# Shaping a minibinder against rRNA methyltransferase H

The target is rRNA small subunit methyltransferase H from Gammaproteobacteria, and the sequence used here may represent a single domain. Its binding site consists of a β-strand, the helices on either side, and the loops leading into and out of the strand.

Target sequence: MMENYKHTTVLLDEAVNGLNIRPDGIYIDGTFGRGGHSRLILSRLGAEGRLLAIDRDPQAIAVAQTIDDPRFSIVHGPFSQLAEYVGERNLTGKIDGILLESRRLFPAA

Starting binder, 86 residues: DEEELKEIERILIYAKKLLRFFKEDKGVRGNIVLTFHYIDPSGEERTLLVFESKGKTHLKLSDPKMVKELKERYGDEYEITQKPPQ

Backbone model:
Amino acid sequence: MMENYKHTTVLLDEAVNGLNIRPDGIYIDGTFGRGGHSRLILSRLGAEGRLLAIDRDPQAIAVAQTIDDPRFSIVHGPFSQLAEYVGERNLTGKIDGILLESRRLFPAA
Amino acid sequence: DEEELKEIERILIYAKKLLRFFKEDKGVRGNIVLTFHYIDPSGEERTLLVFESKGKTHLKLSDPKMVKELKERYGDEYEITQKPPQ
């Protein structure tokens, strides 16, 4: 249990650090999951920052609905439709970073 | 291990396609961060972090043996470092 805490914390910090978050930037969490990365991203955003999360799992959507933050929104759907989600919100060309996590490896082809 | 290296190489092919897609096809202005989890031959869950920053592709791995192997094979192509111990 202690080892899992250390592993989870390091992974979250390392991944979110890689985004080089600006307080007023617009970011995507492509795999919301249980919201670990999303909550850390939100903690580094200012009032003008935005986070769009995506997940296909309805259980993840249920968790996301507990986040009461006007900077945050979530899309229930496949990540492959990212361009549509972004276009519908007038964010095309305005995304400052994307985080995507895979717990299962997928062949590129 | 040979099997672990093969799995990491498969991940990297996929990761490169994703990075190109987001940067060239979707016009993302900032950093793209990809985290992959896989199981090594001993059954241990390992992490590979792939990201681009300022024109360089960085790899961070939790398995120190794979850091050494990848530096020898791909050190000219990627900036390869070890993630802190878990």

All complexes described here are computed models, so every binding outcome is a prediction rather than a measurement.

In the starting design, the binder's first strand pairs with the target strand through backbone hydrogen bonds to target Ile98, Leu100 and Ser102. The binder's first helix lies against target Phe79, Leu82 and Ala83, while its second strand meets the target helix bearing Leu11, Glu14 and Ala15. Each mutant is built on, and compared with, the baseline, meaning the best design so far. Mutations always refer to the binder, as do residues not marked as the target's.

## The paired strands and their surroundings

The first mutant combines I11V, H37F and P84L, and predicted affinity decreases. Phe37 still rests against target Glu101 and Arg103, but cannot make the hydrogen bond that histidine makes to target Glu101. In the helix, the shorter Val11 no longer reaches target Leu105, while loop position 84 has little contact before or after. Either of the first two losses could explain the result.

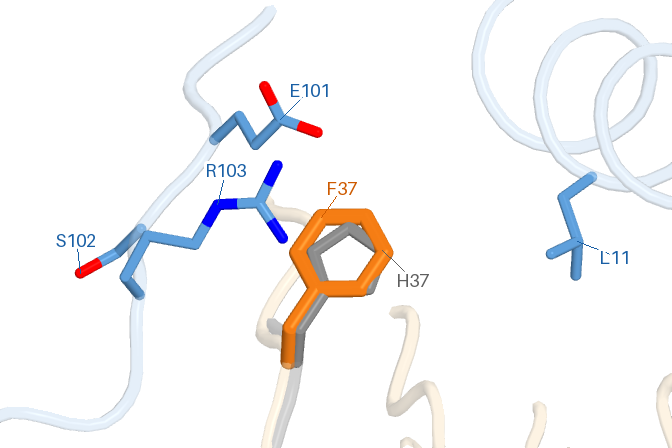
H37F beside target Glu101, Ser102 and Arg103, with the old side chain in gray, the new one in orange and target residues in blue. Only one of the repeated predictions is pictured each time, with dashes for its possible hydrogen bonds; a bond that most other predictions lack is treated as absent in the text.

With G27Y, V33A and L49V, predicted affinity also falls. Val33, on the first strand, sits among target Ala15, Gly18, Leu19 and Leu99; alanine preserves the backbone pairing but packs only against target Leu19. On the second strand, Val49 loses leucine's contacts with target Glu14 and Ala15. Tyr27 gains contacts from its loop to target Ala83, Val86 and Thr92, apparently too little to offset the thinner packing of the sheet.

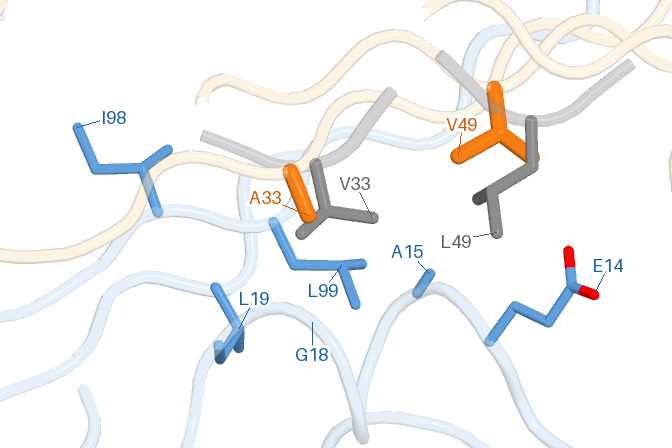
V33A and L49V near target Glu14, Ala15, Gly18, Leu19 and Leu99.

L18F, V28L and Q86I together leave predicted affinity about the same. Phe18 reaches from the helix to target Phe79 and Leu100, Leu28 in the following loop adds target Ile95 to its contacts, and Ile86 stays off the target. Meanwhile, Ile11 loses target Leu105 and Arg29 loses its backbone hydrogen bond to target Ile95. The gains and losses may cancel.

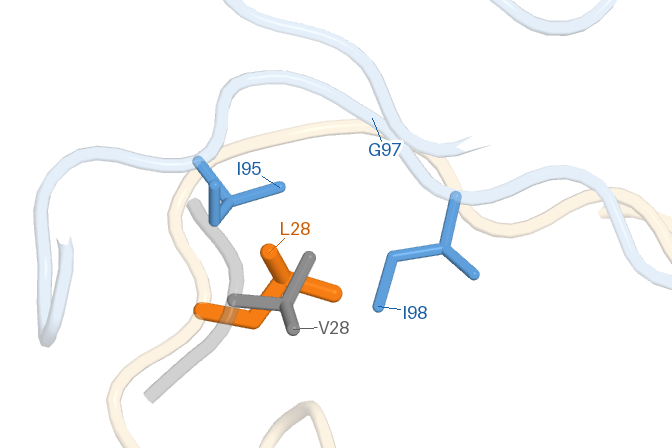
V28L beside target Ile95, Gly97 and Ile98.

The pair N31D and I32T likewise has little effect on predicted affinity. Asn31, just before the first strand, hydrogen bonds to the backbone of target Gly18, Asp96 and Ile98, whereas aspartate only grazes target Asp96. The binder shifts, and Thr32 bonds to the backbone of target Ile95 while lying against target Gly97 and Ile98. This looks like an exchange of one arrangement for a comparable one.

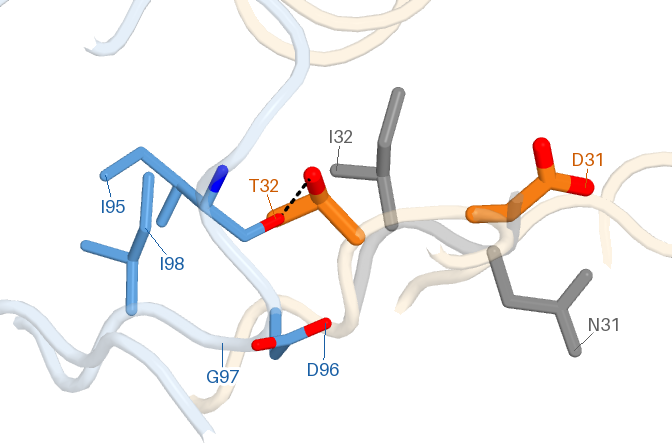
N31D and I32T along target Ile95 to Ile98, with the old binder superimposed on the new pose.

## The sheet against the target helix

Predicted affinity decreases for the mutant carrying V33F and L49G. Although larger, Phe33 gains no partner and loses target Leu19. Glycine at position 49 removes the side chain that covers target Glu14 and Ala15, and it generally favors β-structure poorly. The effects of the two mutations cannot be separated.

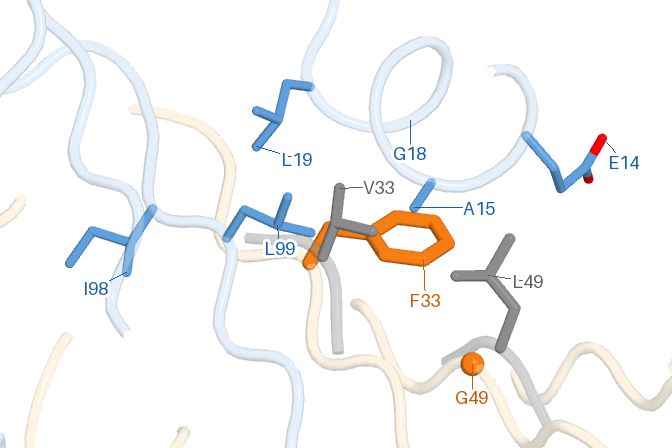
V33F and L49G near target Glu14, Ala15, Gly18, Leu19 and Leu99.

Combining I13R with V33L again lowers predicted affinity. Helix position 13 makes no lasting target contact with either side chain, which points toward position 33. Leu33 loses target Leu19, and the unmutated Leu49 comes away from target Glu14 and Ala15. Alanine, phenylalanine and leucine all appear in poorer mutants, suggesting that this space suits the compact, β-branched valine, although none is tested alone. The starting design remains the baseline.

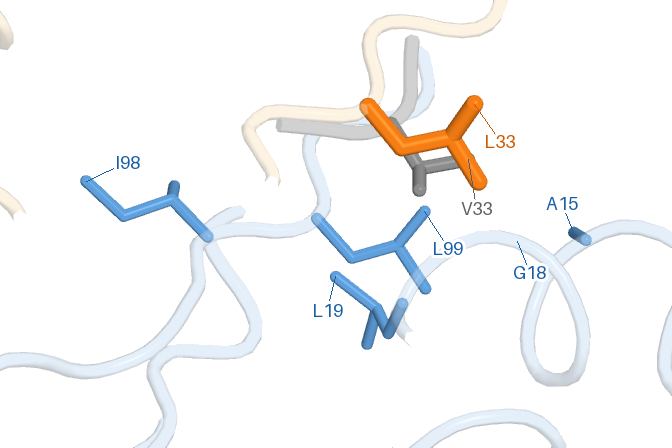
V33L among target Ala15, Gly18, Leu19 and Leu99.

## The binder helix

K26L and Y38R produce a large increase in predicted affinity, and this mutant becomes the baseline. Lys26, at the end of the helix, touches only target Ala83. Leucine spreads across target Leu82, Ala83 and Val86, and its backbone hydrogen bonds to target Gly93. Elsewhere along the helix, Phe21 gains target Ala83 and Tyr14 gains target Leu105. Since Arg38, on the first strand, merely brushes target Phe106, the likeliest cause is the replacement of a charged side chain with a nonpolar one on a hydrophobic patch.

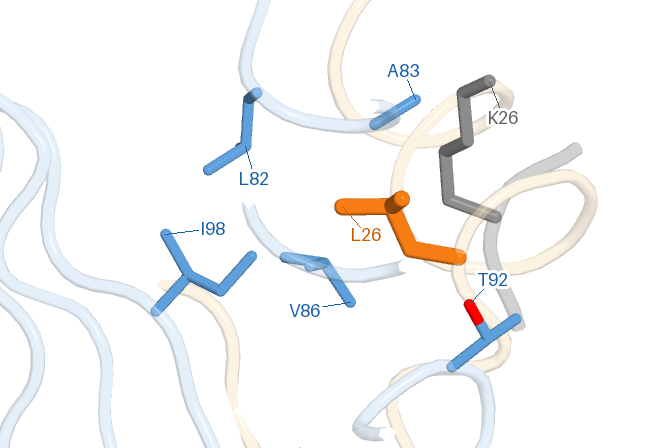
K26L facing target Leu82, Ala83 and Val86.

Next come F22M, R38Y and K83L, which increase predicted affinity further and are all carried forward. Met22 keeps target Phe79 and Ile98 but gives up target Leu82. Leu83, in the binder's tail, stays against target Glu14 without lysine's salt bridge. These contacts do not explain the gain. The return to Tyr38 does suggest that arginine is dispensable there.

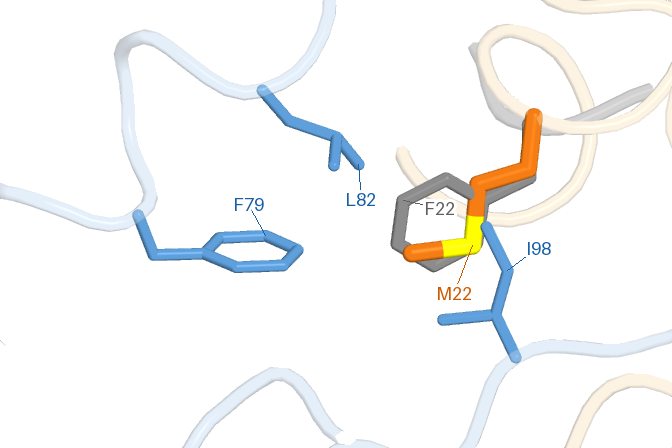
F22M beside target Phe79, Leu82 and Ile98.

Predicted affinity holds steady with E3L, E7D and L26V, so the baseline is kept. Val26 reproduces leucine's contacts with target Leu82, Ala83 and Val86, along with the backbone bond to target Gly93. Leu3 remains off the interface, and Asp7 only skims target Pro107. Position 26 therefore seems to accept either aliphatic side chain.

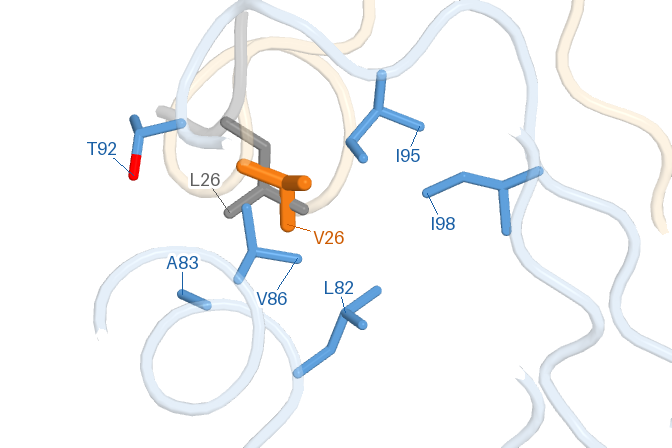
L26V facing target Leu82, Ala83 and Val86.

The mutant with M22V and L83H shows a large decrease in predicted affinity and is set aside. Val22 retains target Ile98 but falls short of target Phe79, and neighboring Phe21 loses target Ala83. His83 actually touches more of the target, adding its Val10 and Leu11. A cost from histidine cannot be excluded, but valine's short reach and low helix propensity offer the simpler explanation.

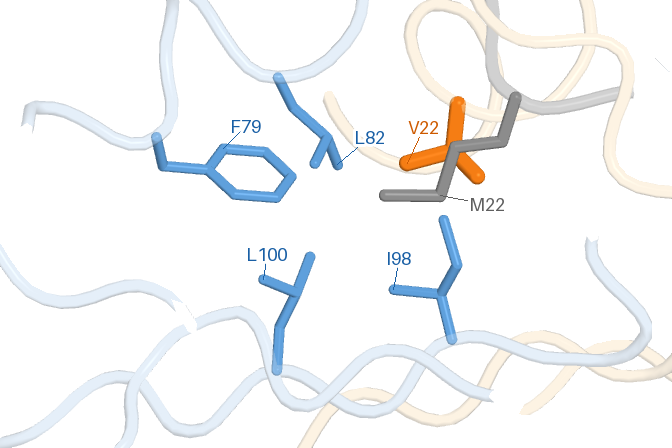
M22V near target Phe79, Leu82, Ile98 and Leu100.

## Along the target strand and its exit loop

T35I and F51I increase predicted affinity, and both enter the baseline. Thr35 pairs through its backbone with target Leu100 and Ser102 and rests on target Glu101. Isoleucine keeps all of this and also reaches target Leu11, Ala15 and Leu99. It preserves the β-branching that suits a strand while replacing a hydroxyl with a larger nonpolar group. Position 51, on the second strand, touches target Gly18 either way, so Ile35 is the more probable contributor.

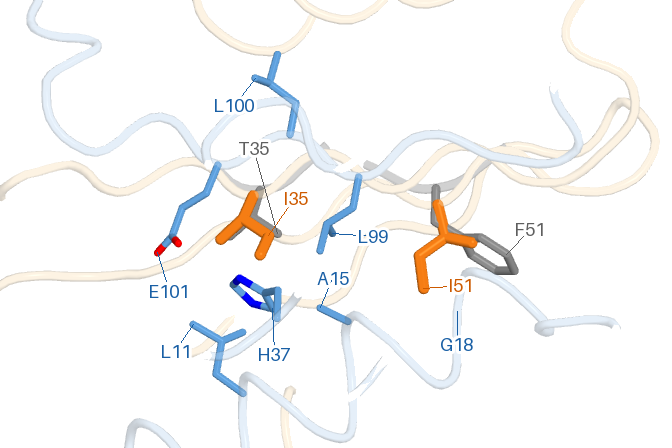
T35I and F51I with target Leu11, Ala15, Gly18, Leu99 and Glu101.

When V28M and H37K are introduced, predicted affinity decreases. In the baseline, His37 lies against target Glu101 and Arg103, hydrogen bonds to both, and pairs with the backbone of target Ser102. Lysine trades this network for a salt bridge to target Glu101. Met28 adds target Gly97, but nearby Leu26 and Arg29 both lose hold of target Gly93. Either disturbance may be responsible, and neither mutation is kept.

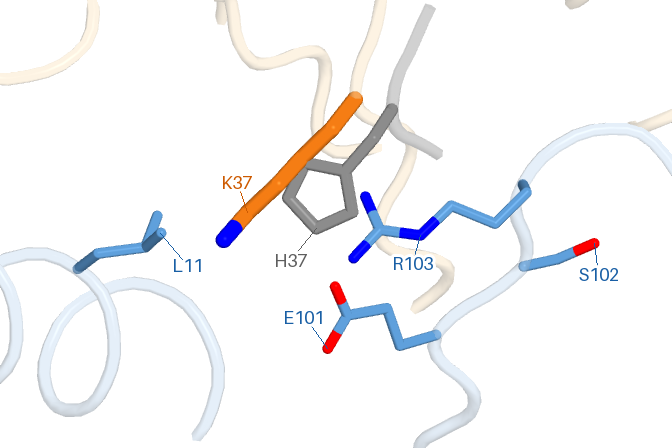
H37K beside target Glu101, Ser102 and Arg103.

E7I, M22F and S53V bring no appreciable change in predicted affinity. Phe22 regains target Leu82, Ile7 extends from target Pro107 to Ala108, and Val53 stays clear of the target. Against these additions, backbone bonds to target Asp96 and Ser102 are lost. Methionine and phenylalanine both appear serviceable at position 22, perhaps because both reach target Phe79.

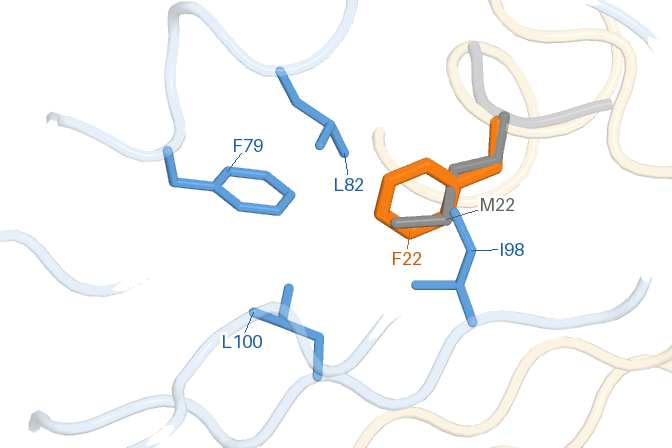
M22F near target Phe79, Leu82, Ile98 and Leu100.

For E7I with H37S and T81D, predicted affinity is again about level with the baseline. Serine gives up the His37 network, and the salt bridge from Glu45 to target Arg103 disappears. However, Ile11, Phe36 and Tyr38 all gain target Phe106, and Ile7 again adds target Ala108; Asp81 is off the interface. New packing on this target loop may compensate, so histidine is not indispensable at position 37.

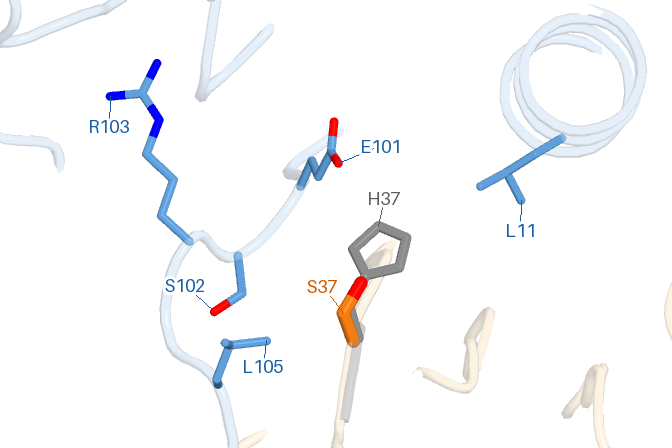
H37S near target Glu101, Ser102, Arg103 and Leu105.

## The loop between helix and strand

R10V and R29K leave predicted affinity essentially unchanged. Lys29 preserves the salt bridge to target Asp96 and the backbone pairing with target Ile95, although it loses a hydrogen bond to the backbone of target Lys94. Like arginine, it sits near the similarly charged target Arg22. Val10 sheds only glancing contacts from the helix. Either positive side chain seems adequate at position 29.

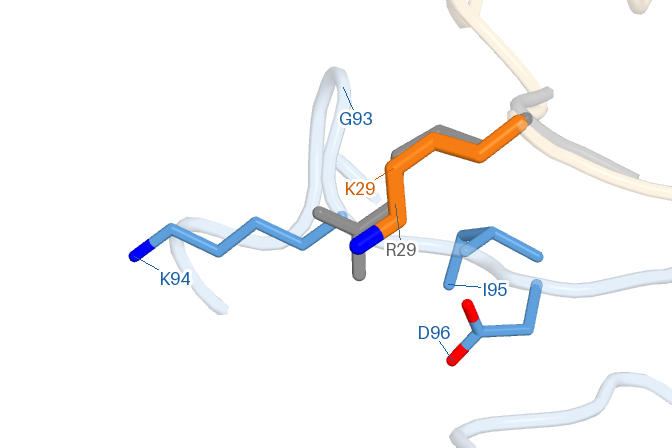
R29K along target Gly93, Lys94, Ile95 and Asp96.

With G30H and I51N, predicted affinity stays close to the baseline. His30 keeps glycine's backbone bond and adds hydrogen bonds to target Arg22 and Asp96. Asn51 still touches target Gly18, but Ile35 loses target Ala15. The new polar bonds may do little more than repay the cost of displacing water, or the lost packing may offset them.

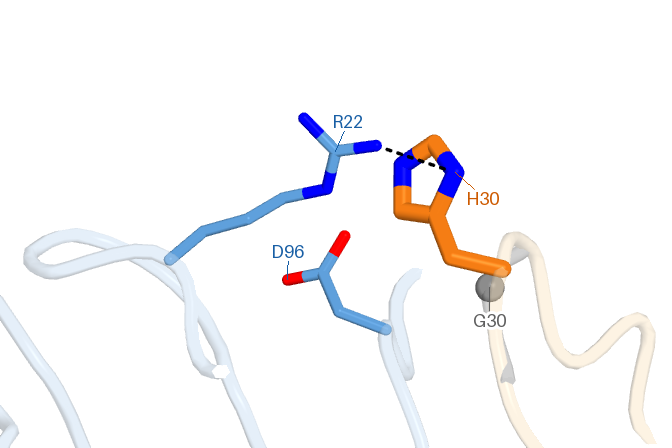
G30H beside target Arg22 and Asp96.

## The whole interface

The best design is the baseline established by T35I and F51I. It differs from the start by F22M, K26L, T35I, F51I and K83L. Its predicted affinity is far higher, and its interface is modeled with confidence.

Final binder sequence: DEEELKEIERILIYAKKLLRFMKEDLGVRGNIVLIFHYIDPSGEERTLLVIESKGKTHLKLSDPKMVKELKERYGDEYEITQLPPQ

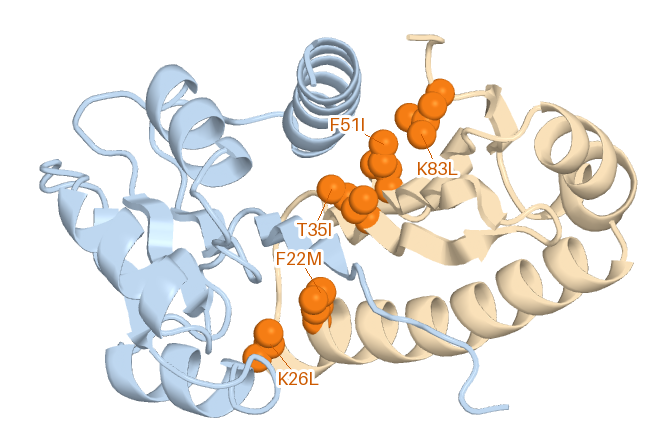
The final complex, with the target in pale blue, the binder in pale orange and side chains that differ from the start as orange spheres.

The predictions favor a binder strand that pairs with target Ile98, Leu100 and Ser102, with fitted hydrophobic packing on both sides. On one side, β-branched Val33 and Ile35, supported by Leu49, cover the target helix around Ala15. On the other, methionine or phenylalanine at position 22 reaches target Phe79, and leucine or valine at position 26 covers target Leu82 and Ala83. Polar contacts flank this core: arginine or lysine at position 29 meets target Asp96, and His37 bonds to target Glu101 and Arg103, though serine is tolerated alongside additional loop packing.

Because the mutations come in groups, individual preferences remain inferences. With that limit, the predictions disfavor shrinking or enlarging Val33, trimming Leu49, a short side chain at position 22, lysine at position 26, and phenylalanine or lysine at position 37. They give little reward to extra contacts at the rim that come with losses elsewhere in the interface.